The target is a protein from Methylophilaceae bacteria that contains a STAS domain, and the sequence here may cover only that domain. The binding site is a mostly helical surface where nonpolar side chains mix with small polar and charged ones. The binder is a 91-residue minibinder that meets this site mainly through its second helix.

Target sequence: MQIIQKEDAWHLSGDLVVKNITQVLDASKLLEMPANLQLDFAEVSEVDTSAISLILEFQRRAIQQHTQVIVLNVPDNLLSLMQLYGVETFIVRS

Starting binder: SMVVRKQRKKVKEIKEFQEELLKIMKETKDNDYKHFLGLNIILDGLKAIGLTKRAIKEYPQYKKELEEILKKAEETAEEFKKEVIEILKKI

Folding the sequences together gives this model.
Amino acid sequence: MQIIQKEDAWHLSGDLVVKNITQVLDASKLLEMPANLQLDFAEVSEVDTSAISLILEFQRRAIQQHTQVIVLNVPDNLLSLMQLYGVETFIVRS
Amino acid sequence: SMVVRKQRKKVKEIKEFQEELLKIMKETKDNDYKHFLGLNIILDGLKAIGLTKRAIKEYPQYKKELEEILKKAEETAEEFKKEVIEILKKI
Repeated sequence: MQIIQKEDAWHLSGDLVVKNITQVLDASKLLEMPANLQLDFAEVSEVDTSAISLILEFQRRAIQQHTQVIVLNVPDNLLSLMQLYGVETFIVRS
Repeated sequence: SMVVRKQRKKVKEIKEFQEELLKIMKETKDNDYKHFLGLNIILDGLKAIGLTKRAIKEYPQYKKELEEILKKAEETAEEFKKEVIEILKKI
């Protein structure tokens, strides 16, 4: 499972690329979103644009549920994409 | 030059990827997946623009050719954005 909930955290793992992101999206619909979701990238390997799309989709869901998302352990390749896209300011990180 | 050729290839590859995503977006019956793919397509437009702006900053000696690539990337991004929006309005 590429997305696992433990308490207030959703732990992502493996490659987050368009080819396999559907499984992550579908699995996430079955999870209860905590009030202060910690979205953890520590076990993530390869990323493409779909990893950012995933973060923004989860932030969209959080807004609808009056919750918030904090992204943890962002790898350098993903941070570079956020900066390149000009969306770093929309993504709360620790 | 190699720099200009490499940048043009990157922008072309991003556009080809956006075309594939748009095809999947039109075929899927899952509206949540349509929204996700639409967002992905728009973000890829920003990627092509951002990479080209970064190349202009890094290689100012090729600014004229790289600005032509930038203009095309901006046009392509706007075209995909409009099509994505039209699809999402229908769901």

All structures here are computed, so read every effect on binding as a prediction, never a measurement. Each design makes replacements in the parent sequence, meaning the best binder so far, and is compared with it.

## Design 1: Leu43→Glu

Problem: Binder Leu43, on the second helix, sits among target Thr49, Ile52, Ser53, Leu56 and Tyr85. What's the likely effect of Leu43→Glu?

Solution: Likely a large loss in binding, and the design is dropped. The variant cannot be placed reliably on the target. Burying a carboxylate in this largely nonpolar pocket probably strips away its water without supplying an opposite charge.

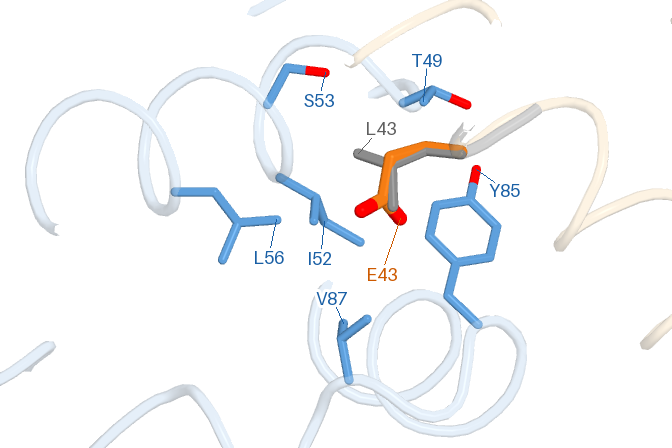
Leu43→Glu overlaid on the parent's pose near Thr49, Ile52, Ser53, Leu56, Tyr85 and Val87, with the old side chain gray, the new one orange and target residues blue. Dashes in these pictures mark polar contacts in a single prediction; a bond that most other predictions lack is treated as absent in the text.

## Design 2: Tyr33→Ser

Problem: Binder Tyr33, early in the second helix, rests against target Thr22. Which direction does binding move with Tyr33→Ser?

Solution: Downward, by prediction, so the parent sequence stays. The bound arrangement becomes uncertain. Serine is short and a weak helix former, and either trait could contribute.

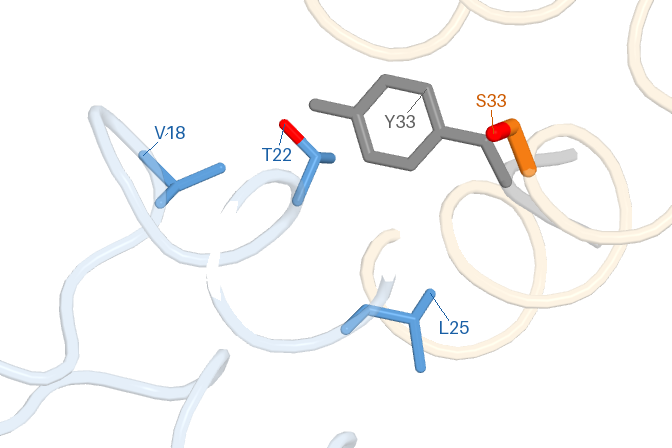
Tyr33→Ser with target Val18, Thr22 and Leu25.

## Design 3: Leu21→Met

Problem: Binder Leu21, on the first helix, just grazes target Val18. Is Leu21→Met likely to make the binder stickier toward the target?

Solution: No, likely unchanged, and it is not kept. Methionine makes no lasting target contact. Elsewhere, binder Phe36 reaches target Glu57, while binder Asp32 loses its salt bridge to target Lys29. Position 21 seems too peripheral for this conservative replacement to matter.

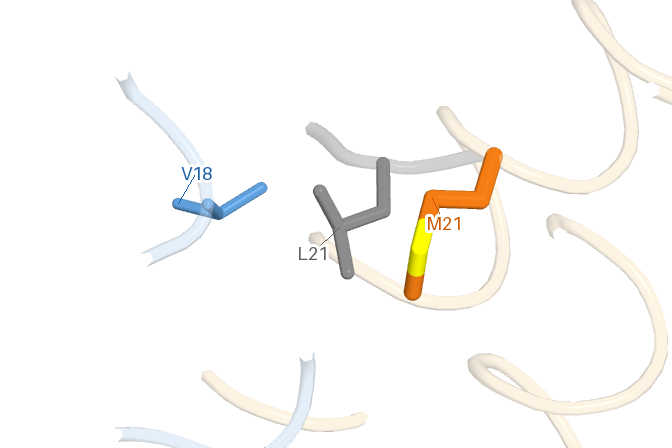
Leu21→Met beside target Val18.

## Design 4: Asn40→Leu

Problem: Binder Asn40, on the second helix, lies against target Thr49, Ser50 and Ser53, hydrogen bonding to Ser53 and the Ser50 backbone. What's the effect of Asn40→Leu on binding?

Solution: Positive, with a large predicted gain, and this becomes the parent sequence. Leucine covers the same residues. The side-chain hydrogen bonds go, but the binder backbone at positions 36 and 40 now bonds to target Ser53. Asparagine's bonds may scarcely have repaid the cost of burying an amide, whereas leucine sheds water readily and favors a helix.

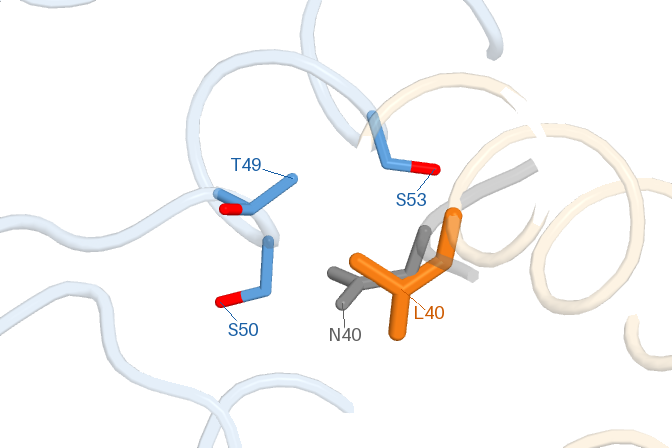
Asn40→Leu with target Thr49, Ser50 and Ser53.

## Design 5: Phe17→His and Asp44→Asn

Problem: On the binder's first helix, Phe17 leans on target Val18; on its second, Asp44 hydrogen bonds to target Thr49. How would Phe17→His with Asp44→Asn change engagement with the target?

Solution: It leaves predicted engagement about unchanged, and neither is kept. His17 only skims Val18, and Asn44 only skims Thr49. Neither original contact appears essential, although the replacements could offset each other.

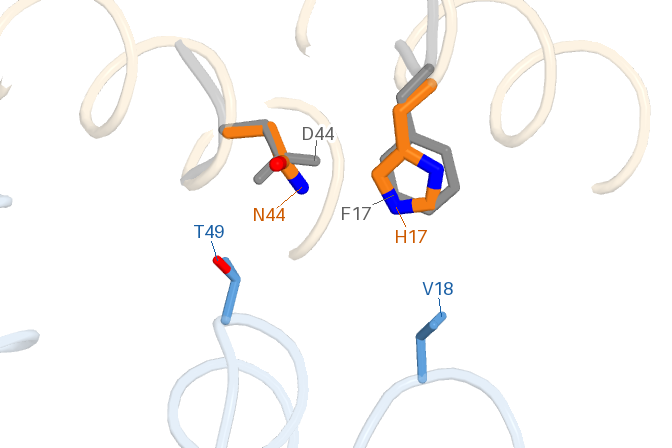
Phe17→His and Asp44→Asn with target Val18 and Thr49.

## Design 6: Phe17→His and Gly50→Ala

Problem: Binder Phe17 contacts target Val18, and binder Gly50, on the second helix, brushes target Leu84. Is the variant with Phe17→His and Gly50→Ala worse at binding than the parent sequence?

Solution: Yes, it is predicted to be far worse and is discarded. His17 again skims Val18, while Ala50 presses on Leu84. Binder Leu46 loses target Tyr85, and binder Asp44 loses its bond to target Thr49. Since His17 is tolerated in Design 5, the added methyl may be wedging the surfaces apart, but Ala50 is not tested alone.

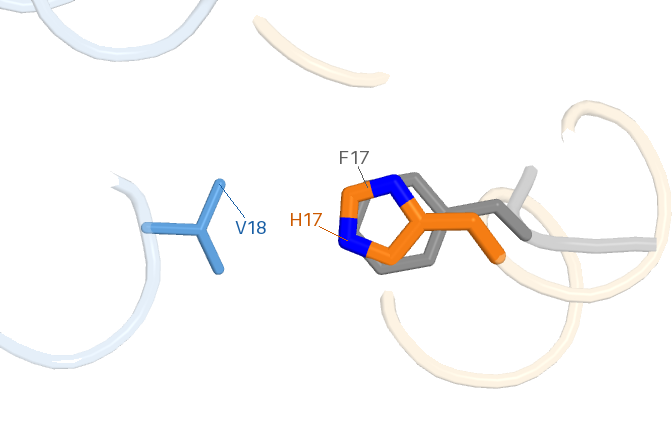
Phe17→His beside target Val18.

## Design 7: Gln7→Met and Glu19→Lys

Problem: Binder Gln7 and Glu19, on the first helix, have no persistent target contacts. What's the likely effect of Gln7→Met with Glu19→Lys?

Solution: Likely no real change, and the parent sequence stands. Neither new side chain engages the target, which probably explains why even a charge reversal passes unnoticed.

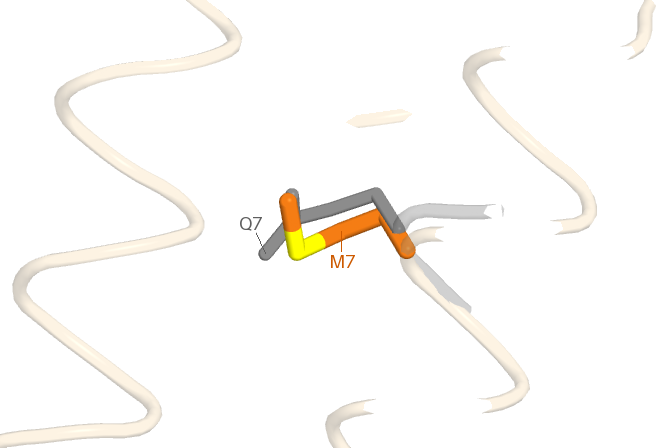
Gln7→Met, with no target residue near enough to draw.

## Design 8: His35→Phe and Phe36→Leu

Problem: On the second helix, binder His35 meets target Arg60, and binder Phe36 spans target Ile21, Leu25, Ser53 and Leu54. Which direction does binding move with His35→Phe and Phe36→Leu?

Solution: Steeply downward in the prediction, so both are dropped. Phe35 adds target Glu57, but Leu36 no longer packs against Ser53 or Leu54, and binder Leu40 also loses Ser53. Leucine may underfill the space the ring occupies, though the two effects cannot be separated.

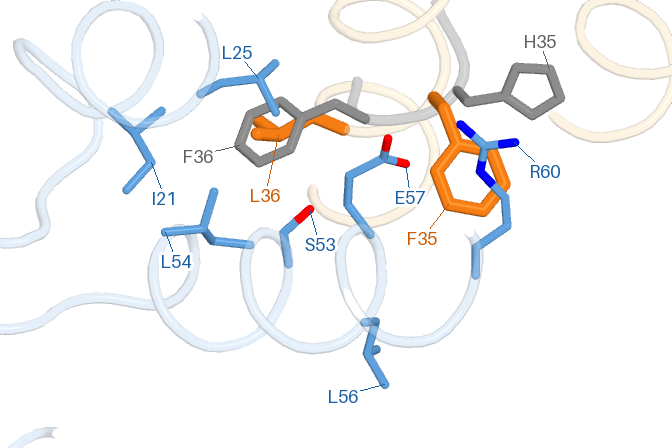
His35→Phe and Phe36→Leu with target Ile21, Leu25, Ser53, Leu54, Leu56, Glu57 and Arg60.

## Design 9: Phe36→Tyr

Problem: Binder Phe36 nestles among target Ile21, Leu25, Ser53 and Leu54. Is Phe36→Tyr likely to make the binder stickier?

Solution: No, likely less sticky, and phenylalanine stays. Tyrosine retains those neighbors and adds target Ser50, while binder Asp44 loses its bond to target Thr49. The hydroxyl gains no hydrogen bond to the target and may be costly to bury in this greasy patch.

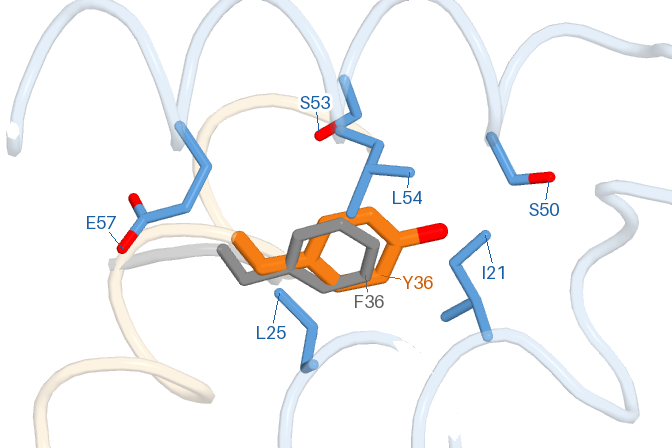
Phe36→Tyr with target Ile21, Leu25, Ser50, Ser53, Leu54 and Glu57.

## Design 10: Phe17→Ile and Lys47→Gln

Problem: Binder Phe17 touches target Val18, and binder Lys47, on the second helix, lies along target Tyr85. What's the effect of Phe17→Ile with Lys47→Gln?

Solution: Negative, with a large predicted loss, and neither is carried forward. Ile17 loses Val18, while Gln47 still meets Tyr85. Binder His35 parts from target Arg60, and the Leu40 backbone loses its bond to target Ser53. These distant changes suggest a shifted helix, but either replacement could be responsible.

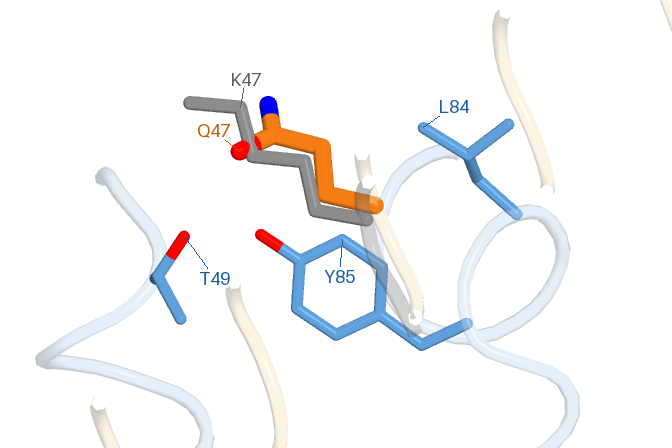
Lys47→Gln with target Thr49, Leu84 and Tyr85.

## Design 11: Leu40→Gln

Problem: Binder Leu40 covers target Thr49, Ser50 and Ser53. How would Leu40→Gln change engagement with the target?

Solution: It greatly weakens predicted engagement, and leucine stays. No dependable bound structure emerges. Like the original asparagine, glutamine brings an amide to a spot that apparently prefers hydrocarbon, despite the surrounding hydroxyls.

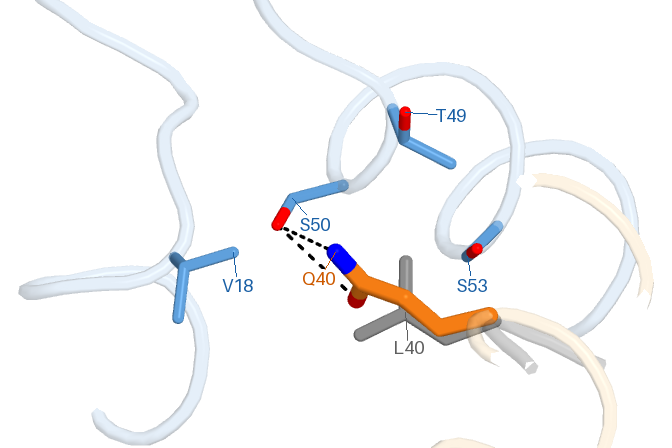
Leu40→Gln with target Val18, Thr49, Ser50 and Ser53.

## Design 12: Tyr33→Lys and Leu39→Ala

Problem: In the current parent, binder Tyr33 rests on target Leu25, and binder Leu39, also on the second helix, rests on target Leu56 and Glu57. Is the variant with Tyr33→Lys and Leu39→Ala worse at binding than the parent sequence?

Solution: No, it is predicted to be better, and it becomes the parent sequence. Lys33 only brushes target Leu25 and Asp26, Ala39 grazes target Ser53, and binder Asp44 loses its bond to target Thr49. These lighter contacts do not explain the gain. Lysine, longer and more helix-friendly than serine, might complement Asp26, or alanine might let the helix settle closer; neither can be credited alone.

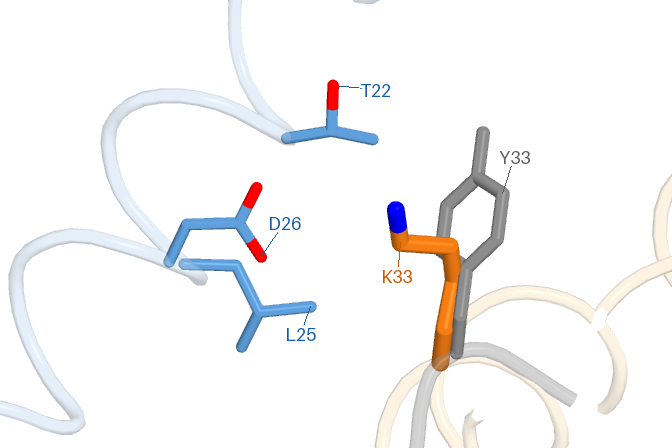
Tyr33→Lys with target Thr22, Leu25 and Asp26.

## Design 13: Leu46→Met

Problem: Binder Leu46, on the second helix, sits against target Tyr85. What's the likely effect of Leu46→Met?

Solution: Likely a loss in binding, so leucine remains. Methionine keeps Tyr85 and also reaches target Val87, so the contacts give no clear reason. Its more flexible chain may cost more to hold still.

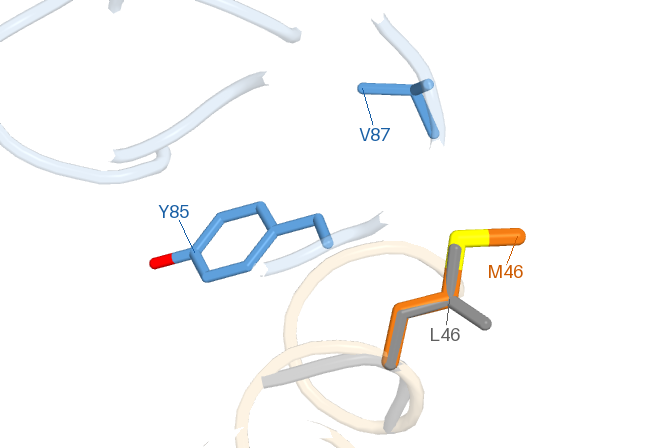
Leu46→Met with target Tyr85 and Val87.

## Design 14: Arg54→Val

Problem: Binder Arg54, farther along the second helix, makes glancing contact with target Leu84. Which direction does binding move with Arg54→Val?

Solution: Nowhere; predicted binding stays about flat, and arginine is retained. Valine's contact with Leu84 is just as faint, suggesting a rim position where neither charge nor length counts for much.

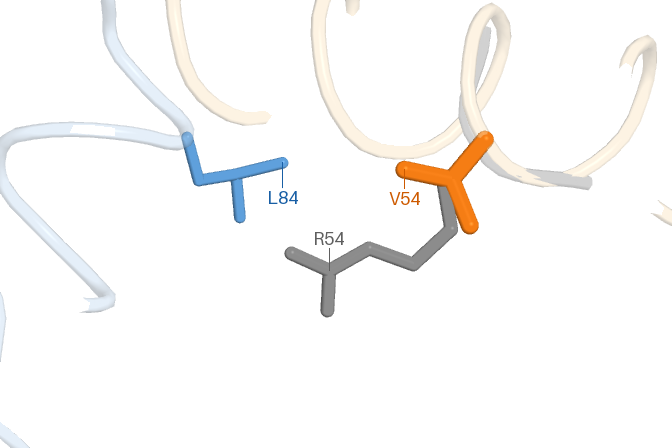
Arg54→Val beside target Leu84.

## Design 15: His35→Tyr and Leu40→Asp

Problem: Binder His35 contacts target Arg60, and binder Leu40 contacts target Thr49, Ser50 and Ser53. Is His35→Tyr with Leu40→Asp likely to make the binder stickier?

Solution: No, likely far less sticky, and both are rejected. The binder's placement becomes unreliable. A buried charge at position 40 is a plausible cause, given how asparagine and glutamine fare there, but Tyr35 may also contribute.

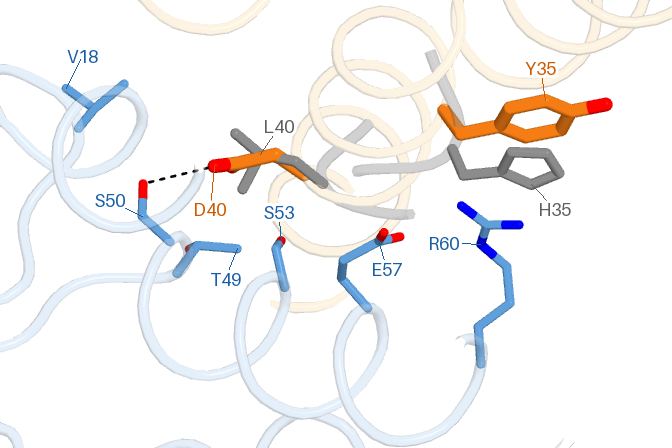
His35→Tyr and Leu40→Asp with target Val18, Thr49, Ser50, Ser53, Glu57 and Arg60.

## Design 16: Leu43→Phe

Problem: Binder Leu43 now fits among target Thr49, Ile52, Ser53, Leu56 and Val87. What's the effect of Leu43→Phe?

Solution: Negative, with a large predicted loss, so the parent sequence stays. No trustworthy bound arrangement is found. The rigid ring is probably too bulky; together with the glutamate result, this suggests that the pocket selects for shape as well as nonpolar character.

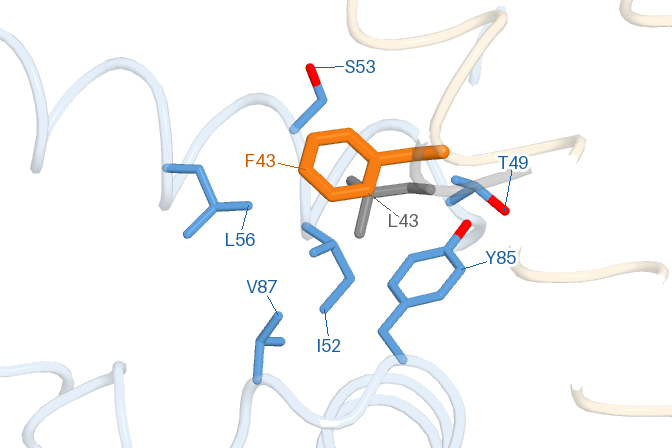
Leu43→Phe with target Thr49, Ile52, Ser53, Leu56, Tyr85 and Val87.

## Design 17: Lys47→Asp

Problem: Binder Lys47 lies against target Tyr85. How would Lys47→Asp change engagement with the target?

Solution: It sharply weakens predicted engagement and is dropped. The model cannot settle on a bound position. Lysine's long chain and positive charge may both suit the aromatic ring. Aspartate offers neither, and the glutamine of Design 10 is also shorter and lacks that charge.

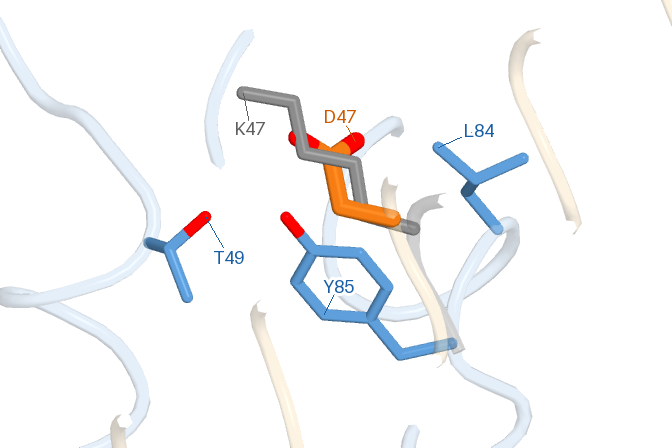
Lys47→Asp with target Thr49, Leu84 and Tyr85.

## Design 18: Asp30→Gln and Arg54→Phe

Problem: Binder Asp30, in a loop, forms a salt bridge with target Lys29 but sits near the like charge of target Asp26. Binder Arg54 grazes target Leu84. Is the variant with Asp30→Gln and Arg54→Phe worse at binding than the parent sequence?

Solution: No, they are predicted to be comparable, and the parent is retained. Gln30 hydrogen bonds to Lys29, and Phe54 has no lasting target contact. Binder Asp32 moves its salt bridge from target Arg60 to Lys29. Losing an attraction and a repulsion together may roughly cancel out.

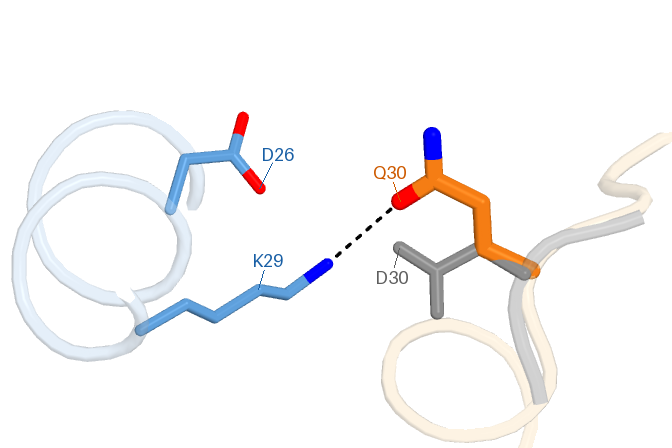
Asp30→Gln with target Asp26 and Lys29.

## What this target wants

Design 12 is the best overall, carrying Asn40→Leu, Tyr33→Lys and Leu39→Ala. It has a confidently modeled interface and is predicted to bind far better than the starting binder.

Final binder: SMVVRKQRKKVKEIKEFQEELLKIMKETKDNDKKHFLGALIILDGLKAIGLTKRAIKEYPQYKKELEEILKKAEETAEEFKKEVIEILKKI

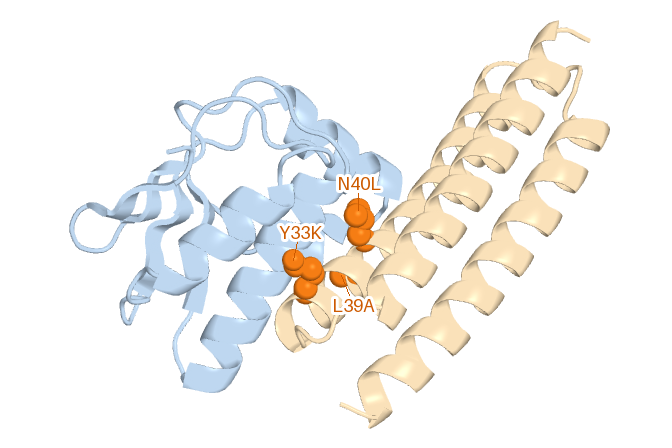
The whole final complex, with the target pale blue, the binder pale orange and side chains that differ from the start as orange spheres.

The predictions favor a closely fitted nonpolar stripe on the binder's second helix: Phe36 against target Ile21, Leu25 and Leu54, Leu40 over target Thr49, Ser50 and Ser53, and Leu43 in the pocket by target Ile52, Leu56 and Val87. Binder Leu46 and the long, positive Lys47 meet target Tyr85, with binder Leu51 on target Leu84. At the other end, binder Asp32 and His35 meet target Arg60. Lys33 and Ala39 are favored as a pair, while binder positions 7, 19, 21, 30 and 54 appear tolerant of the replacements tried.

The predictions disfavor polar or charged side chains at binder position 40, charge or aromatic bulk at 43, a hydroxyl on the ring at 36, serine at 33, methionine at 46 and aspartate at 47. Paired replacements also suggest caution about shrinking Phe36 or enlarging Gly50. On this surface, the predictions reward a good fit more than added contacts.